# Designing a minibinder against toxin YhaV

The target is toxin YhaV from Acidobacteriota, possibly a single domain of it.

Target sequence: MVVNGWRLFAHRLFTQQLERLTSQVEALAAKDPEDYRNQPATKLLATIRRYIMEIIPKDPNAAEFRQGNTLGPDNRHWFRAKFHDRYRLFYRFSSHDKLIIYAWVNDEDSLRKAGSRTDPYAIFRNMLVSGSPPSSLDQLLRVSKEMPQTDTGFVSRPQEGKTKREARRKT

Starting binder: MNYSKEELIEKIKWFAKQIEGNPEASKLYKYIKKNAFTKEDLEYALLLFEMRFWLLKGIESDYEQ

Structure prediction before any mutation:
């Protein structure tokens, strides 16, 4: 999947986290189709989707995503998005290869709290020390998958939609 | 992009078909067709179907390798 010229990848760990969160929201929707939209898990999933598909691909090198030395001086190539006050989504990118790799996001058991062992920066730093996700770009890509294309073709079919300009289609 | 309710339903139907082969096998798709929903309701439903499609295709790719 390409967004704003960036190929989007997800590390296997991040894919597993999205699977669990998506399953949780699906279960909420099955129980209460009128109220699941108000549940914290649903709002989190919507925010994660917006960050990975829209916000980060606009400029993955934006200053607001730089963590500096918070993960240690050898890990400045790791970036993160902040949302819902206490959530951190960690990723890296290559301008040379024009790709973004989403690696990990914290959950309600690991909310941002400086000095805590469950702090997202503490957890992710320990994961990097253990080698999962791998620190090398080549090894990281080997355990990551390119996100599949989500274009349905309906966005590119303006024939019935008189409110849509045929000269301008969403792709 | 601002989609009409009809466009959102068509997108949801397409994803449901990719996931289950038949949109009518999806409980959520059947529920939104049966009830009067807002555009916001359809946008959240589209979120779920889009995410499930993405996860399913990623998982299939892993098992083929």
């Amino acid at each position: 999947m390409v967004v704003n010229g960036w190929r989007l990848f997800a590390h296997r760990l991040f894919t597993q986290q999205l699977e669990r969160l998506t399953s949780q929201v699906e279960a909420l929707a099955a129980k209460d189709p009128e109220d699941y939209r108000n549940q914290p898990a649903t709002k989190l999933l919507a925010t994660i989707r917006r960050y990975i598909m829209e916000i980060i691909p606009k400029d993955p090198n934006a200053a607001e995503f730089r963590q500096g030395n918070t993960l240690g001086p050898d890990n400045r190539h790791w970036f993160r998005a902040k949302f819902h006050d206490r959530y951190r989504l960690f990723y890296r990118f290559s301008s040379h290869d024009k790709l973004i790799i989403y690696a990990w996001v914290n959950d309600e058991d690991s909310l941002r709290k400086a000095g805590s062992r469950t702090d997202p920066y503490a957890i992710f730093r320990n994961m990097l020390v253990s080698g999962s996700p791998p620190s090398s770009l080549d090894q990281l890509l080997r355990v990551s998958k390119e996100m599949p294309q989500t274009d349905t073709g309906f966005v590119s079919r303006p024939q019935e939609g008189k409110t849509k300009r045929e000269a301008r289609r969403k792709t | 992009m601002n989609y009409s309710k009809e466009e959102l339903i068509e997108k949801i139907k397409w994803f449901a078909k990719q996931i289950e082969g038949n949109p009518e096998a999806s409980k959520l798709y059947k529920y939104i067709k049966k009830n009067a929903f807002t555009k916001e309701d359809l946008e959240y439903a589209l979120l779920l179907f889009e995410m499930r499609f993405w996860l399913l295709k990623g998982i299939e790719s892993d098992y083929e390798q």

Every structure and every verdict on binding here is computed, not measured.

## Round 1: Trp14Phe and Tyr44Thr

The binder's Trp14 rests on target Thr152 and Phe154, and its Tyr44 on target Tyr36, Arg37 and Thr42. The predicted affinity class for these swaps is unaltered, so the starting design stays. Phe14 gives up target Phe154 and Thr44 gives up target Thr42, suggesting that neither position needs its full bulk.

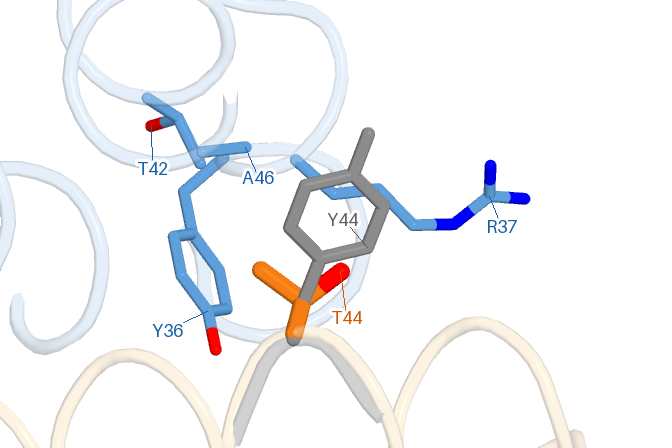
Tyr44Thr beside target Tyr36, Arg37 and Thr42, with the old side chain gray, the new one orange and target residues blue. The close-ups each come from a single predicted structure, whose polar contacts are dashed; some don't hold up in repeat predictions, and the text doesn't count them.

## Round 2: Phe37Val and Arg52Gln

Binder Phe37, in a loop, has no steady target contact. Arg52, on helix 3, forms salt bridges with target Glu19 and Glu26 and a hydrogen bond to Ser23. Placed in the best design so far, the pair shifts predicted binding sharply for the worse and is dropped. Gln52 keeps only a hydrogen bond to target Glu26, and the pose moves. Losing a positive charge between two carboxylates is the likely cause, though Val37 could also disturb the fold.

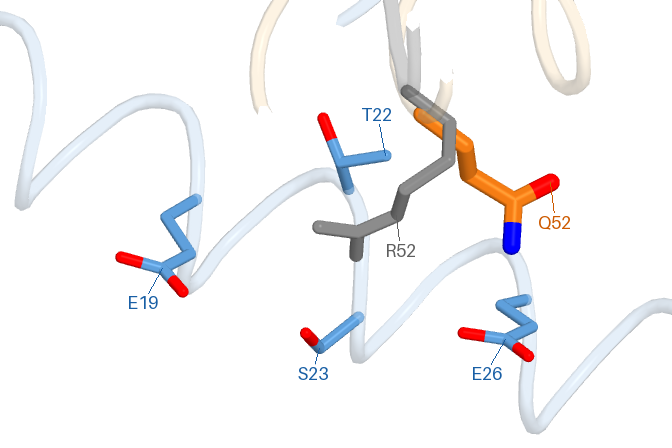
Arg52Gln with target Glu19, Thr22, Ser23 and Glu26.

## Round 3: Lys11Met and Leu48Tyr

Binder Lys11 lies against target Phe154, and Leu48 against target Val25 and Glu26. The swaps weaken predicted binding and are discarded. Met11 only grazes the target. Tyr48 trades target Val25 for Thr22 and hydrogen-bonds to Glu26, while the pose shifts and binder Arg52 loses its bond to target Ser23. The ring may be too large for this spot.

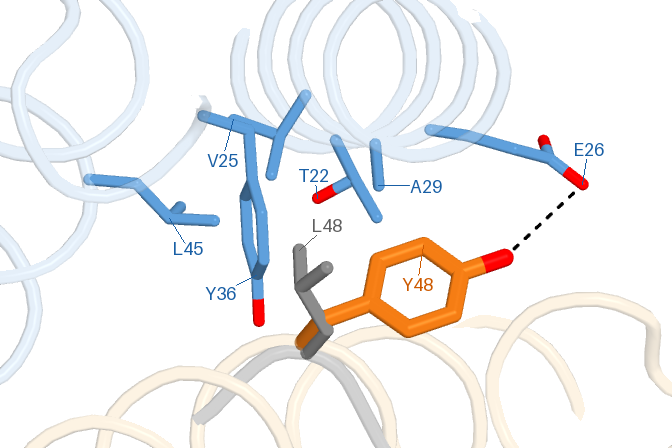
Leu48Tyr with target Thr22, Val25 and Glu26.

## Round 4: Glu24His and Ala25Leu

Neither of these helix 2 residues touches the target steadily. The variant looks like a better binder in the prediction and becomes the best design so far. His24 meets target Glu26, Ala27 and Ala30, and Leu25 meets Glu26. Binder Asn22 and Lys27 add hydrogen bonds to target Glu26 and the Ala30 backbone, respectively. The gain plausibly comes from a wider interface and one less negative charge near target Glu26.

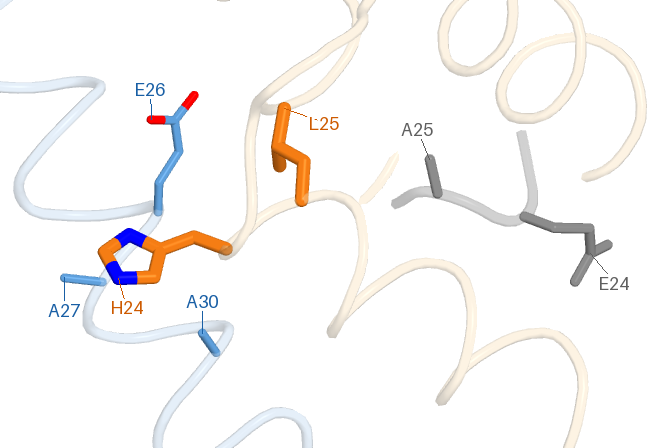
Glu24His and Ala25Leu with target Glu26, Ala27 and Ala30, the old binder laid onto the new pose.

## Round 5: Glu7Ile and Ser61Thr

Binder Glu7 has no steady partner, and Ser61 brushes target Lys145. With these swaps installed, the binder is expected to be equivalent, and they are not kept. Ile7 just reaches target Arg157 and Thr61 still skims Lys145, so both probably remain too peripheral to matter.

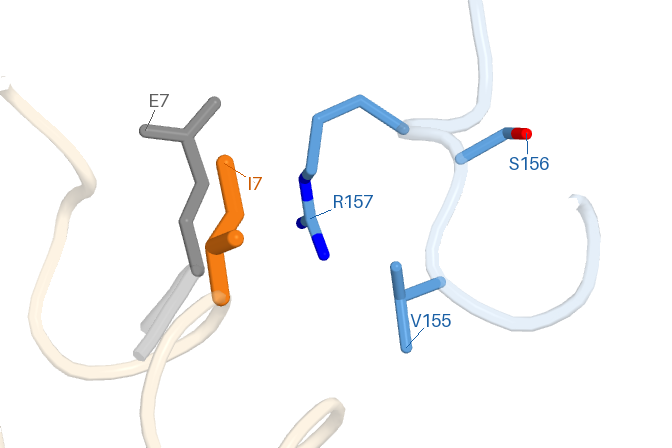
Glu7Ile near target Val155, Ser156 and Arg157.

## Round 6: Phe15His, Leu25Val and Arg52Met

Binder Phe15 sits on target Thr150, Leu25 touches target Glu26, and Arg52 pairs with target Glu19, Ser23 and Glu26. Consider the three swaps together, which worsen predicted binding greatly and are rejected. His15 makes only glancing contact, Val25 loses the target, and Met52 lies against target Glu26 without any salt bridge. This second large loss on replacing Arg52 points to its charge, although the swap is never tested alone.

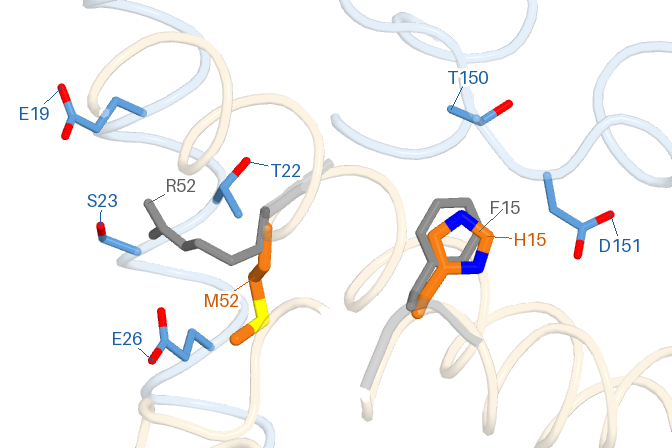
Arg52Met and Phe15His with target Glu19, Ser23, Glu26, Thr150 and Asp151.

## Round 7: Leu25Val and Phe53Leu

Binder Leu25 contacts target Glu26, while Phe53 grazes target Gln149. Predicted affinity is compromised, and neither swap is carried forward. Both smaller residues lose steady contact. Binder Asn22 also loses its hydrogen bond, and His24 leaves target Ala27 and Ala30. Leu25 may help seat helix 2, but Phe53Leu could share the blame.

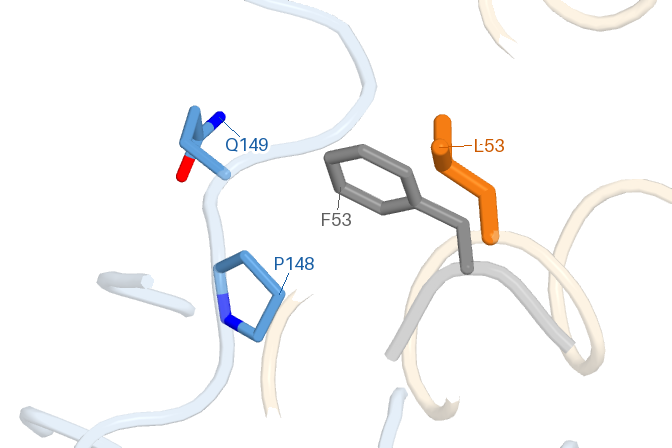
Phe53Leu near target Pro148 and Gln149.

## Round 8: Glu7Gln and Ile59Val

Binder Glu7 lacks a steady contact, and Ile59 skims target Glu19. The swaps leave modelled binding where it was and are set aside. Gln7 brushes target Phe154 and Val59 has no lasting contact, so little seems to be gained or lost.

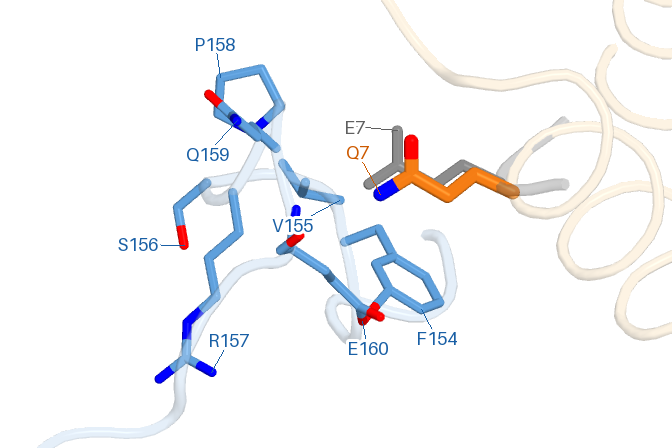
Glu7Gln beside the target stretch from Phe154 to Glu160.

## Round 9: Leu47Tyr and Asp62Ser

Binder Leu47 nestles against target Leu45, Ala46 and Arg49, and Asp62 forms a salt bridge with target Lys145. The pair severely weakens predicted binding and is dropped. The model cannot place this binder reliably, so there are no new contacts to read. Tyrosine may overcrowd the site, and the missing acid may contribute.

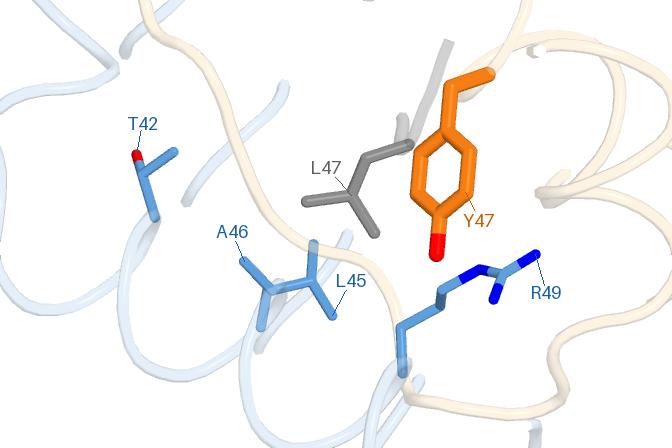
Leu47Tyr with target Leu45, Ala46 and Arg49, the variant laid onto the earlier design's pose.

## Round 10: Phe15Ile and Asn22Gln

Binder Phe15 leans on target Thr150, and Asn22 hydrogen-bonds to target Glu26. In the prediction, the variant looks neither better nor worse than the best design so far, which stays. Both contacts vanish, while binder Trp14 picks up target Thr150 and Phe53 reaches target Pro148. The lost contacts appear replaceable.

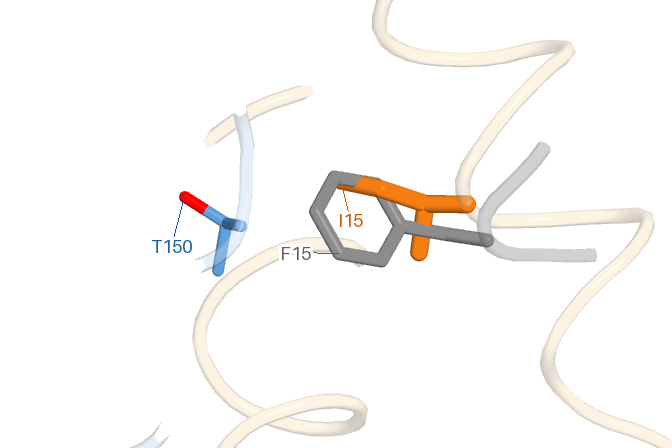
Phe15Ile near target Thr150.

## Round 11: Leu47Asn and Tyr63Phe

Binder Leu47 touches target Leu45, Ala46 and Arg49, and Tyr63 grazes target Arg12. With both swaps, the binder is predicted to be equivalent, and they are not adopted. Asn47 retains target Ala46 and Arg49, while Phe63 has no steady contact. Since a polar residue of similar size is tolerated, position 47 may depend more on size than on hydrophobicity.

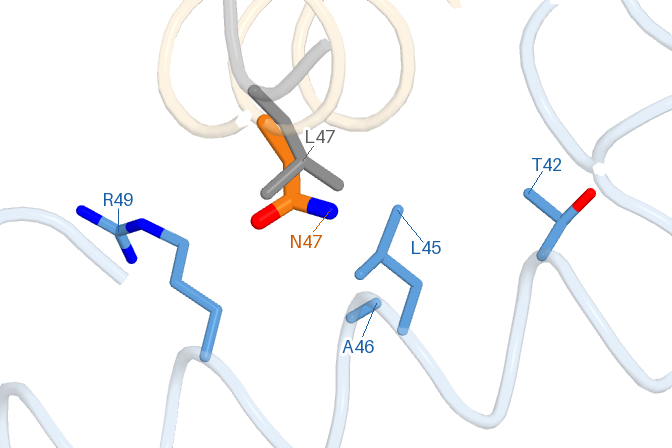
Leu47Asn with target Leu45, Ala46 and Arg49.

## Round 12: Leu28Phe, Leu47Ile and Met51Ala

Binder Leu28 only brushes target Ala29, Pro33 and Tyr36. Leu47 sits on target Leu45, Ala46 and Arg49, and Met51 on target Thr22, Leu45 and Arg49. Together the swaps improve predicted binding, giving a new best design so far. Phe28 turns all three glancing contacts into real packing, Ile47 keeps the same partners, and Ala51 touches only target Leu45. Binder Arg52 gains packing against target Thr22. The ring may fill a gap while alanine lets helix 3 settle, but their contributions cannot be separated.

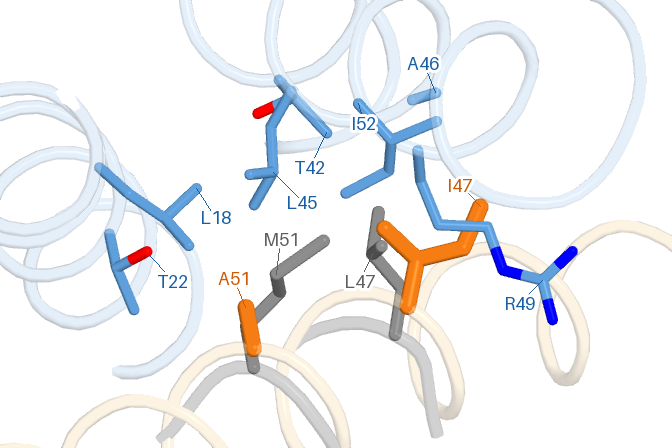
Leu47Ile and Met51Ala with target Thr22, Leu45, Ala46 and Arg49.

## Round 13: His24Tyr, Tyr31Met and Trp54Met

Binder His24 covers target Glu26, Ala27 and Ala30. Tyr31 rests on target Pro33 and Glu34, hydrogen-bonding to the latter. Trp54 spans target Arg49, Ile52, Met53, Met147 and Pro148. Predicted affinity is compromised, and the swaps are discarded. Tyr24 keeps the same partners, Met31 loses target Glu34, and Met54 retains only target Met53 and Pro148. Either loss could explain the decline.

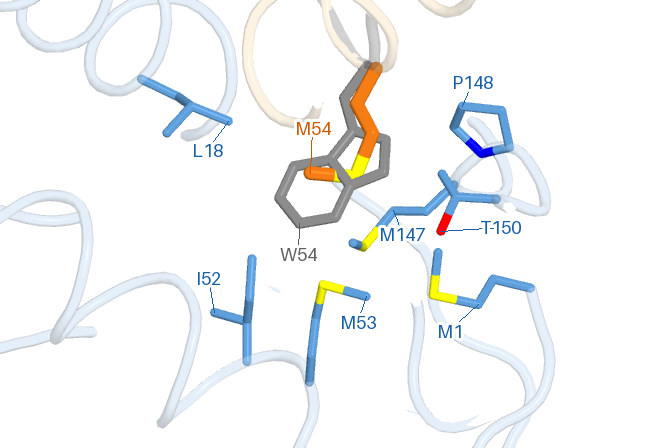
Trp54Met with target Ile52, Met53, Met147 and Pro148.

## Round 14: Trp54Met and Ile59Leu

Binder Trp54 fills the broad patch around target Met53 and Pro148, and Ile59 skims target Glu19. This pair leaves predicted binding where it was and is not kept. Met54 touches target Pro148 and Thr150, Leu59 reaches target Ala10, Met147 and Pro148, and binder Glu50 gains target Met53 and Thr150. These contacts may make up for the missing ring.

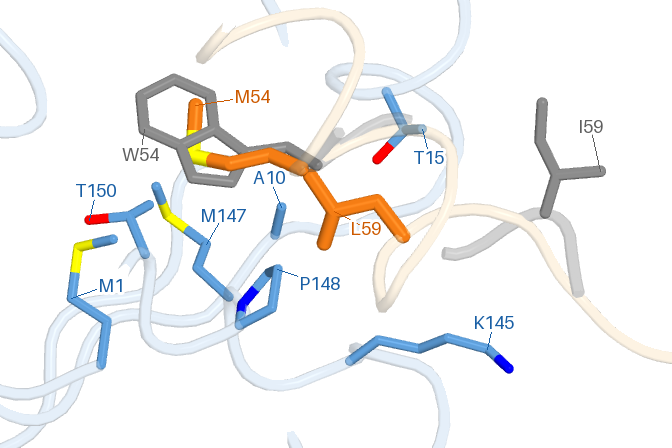
Trp54Met and Ile59Leu with target Ala10, Met147, Pro148 and Thr150.

## Round 15: Lys11Arg, Trp54Met and Ile59Leu

Binder Lys11 sits near the like-charged target Arg157, with Trp54 on its broad patch and Ile59 grazing target Glu19. The swaps leave computed binding unchanged and are set aside. Arg11 lies on target Phe154, Met54 on target Pro148 and Thr150, and Leu59 now on target Thr15. Leucine's changing partners suggest it has no well-defined pocket.

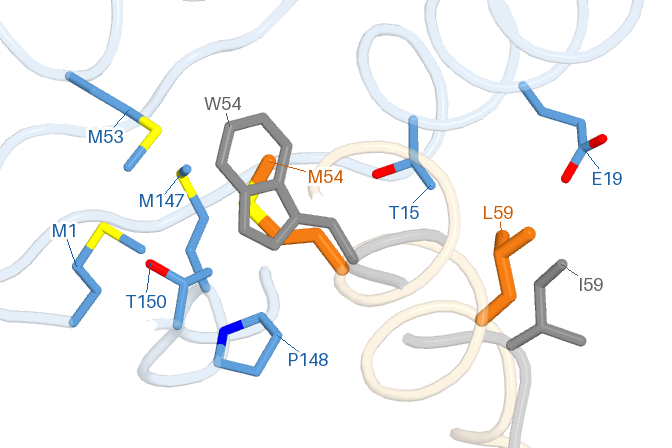
Trp54Met and Ile59Leu with target Thr15, Pro148 and Thr150.

## Round 16: Phe53Tyr and Trp54Met

Binder Phe53 contacts target Pro148 and Thr150, beside Trp54 on its patch. The variant looks like an equally good binder in the prediction and is not adopted. Tyr53 keeps only target Thr150, while Met54 and binder Glu50 repeat their contacts from round 14. Methionine is thus tolerated without Leu59, which suggests that the round 13 decline involves Tyr31Met or His24Tyr.

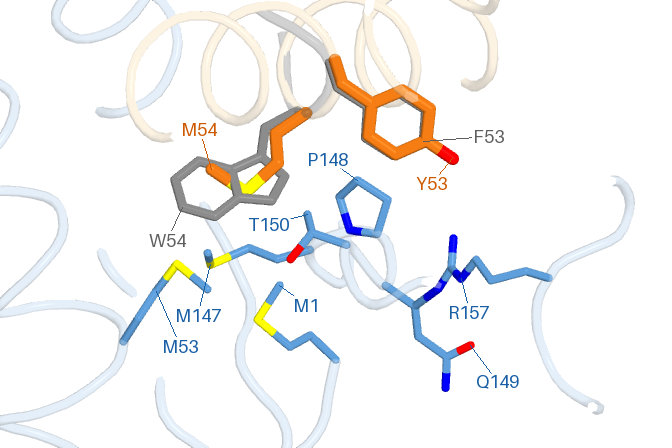
Trp54Met and Phe53Tyr with target Met53, Pro148 and Thr150.

## What the predictions favor

The best design overall comes from round 12 and carries Glu24His, Ala25Leu, Leu28Phe, Leu47Ile and Met51Ala. It is predicted to bind far better than the start, with a confidently modelled interface.

Final binder: MNYSKEELIEKIKWFAKQIEGNPHLSKFYKYIKKNAFTKEDLEYALILFEARFWLLKGIESDYEQ

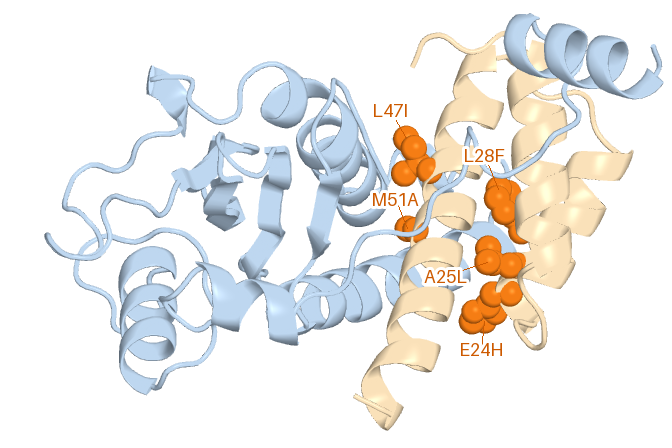
The final complex, with the target pale blue, the binder pale orange and the side chains that differ from the start as orange spheres.

Every round combines swaps, so preferences at single positions are inferences. On binder helix 3, the predictions favor arginine at 52, bridging target Glu19 and Glu26. Around it they favor compact side chains: isoleucine at 47 and alanine at 51 against target Leu45, and leucine at 48 against target Val25. Binder Leu55, on target Leu18 and Thr22, and the salt bridges from binder Asp41 and Glu50 to target Arg37 and Arg49 are present but untested.

On helix 2, they favor His24 and Leu25 beside target Glu26, and aromatic rings at 28 and 31 over target Pro33, with a hydroxyl at 31 for target Glu34. Binder positions 7, 54, 59 and 61 tolerate the swaps tried without predicted gain.

The changes to avoid are a neutral residue at 52, tyrosine at 47 or 48 and, less certainly, valine at 25, methionine at 31 or loss of the acid at 62.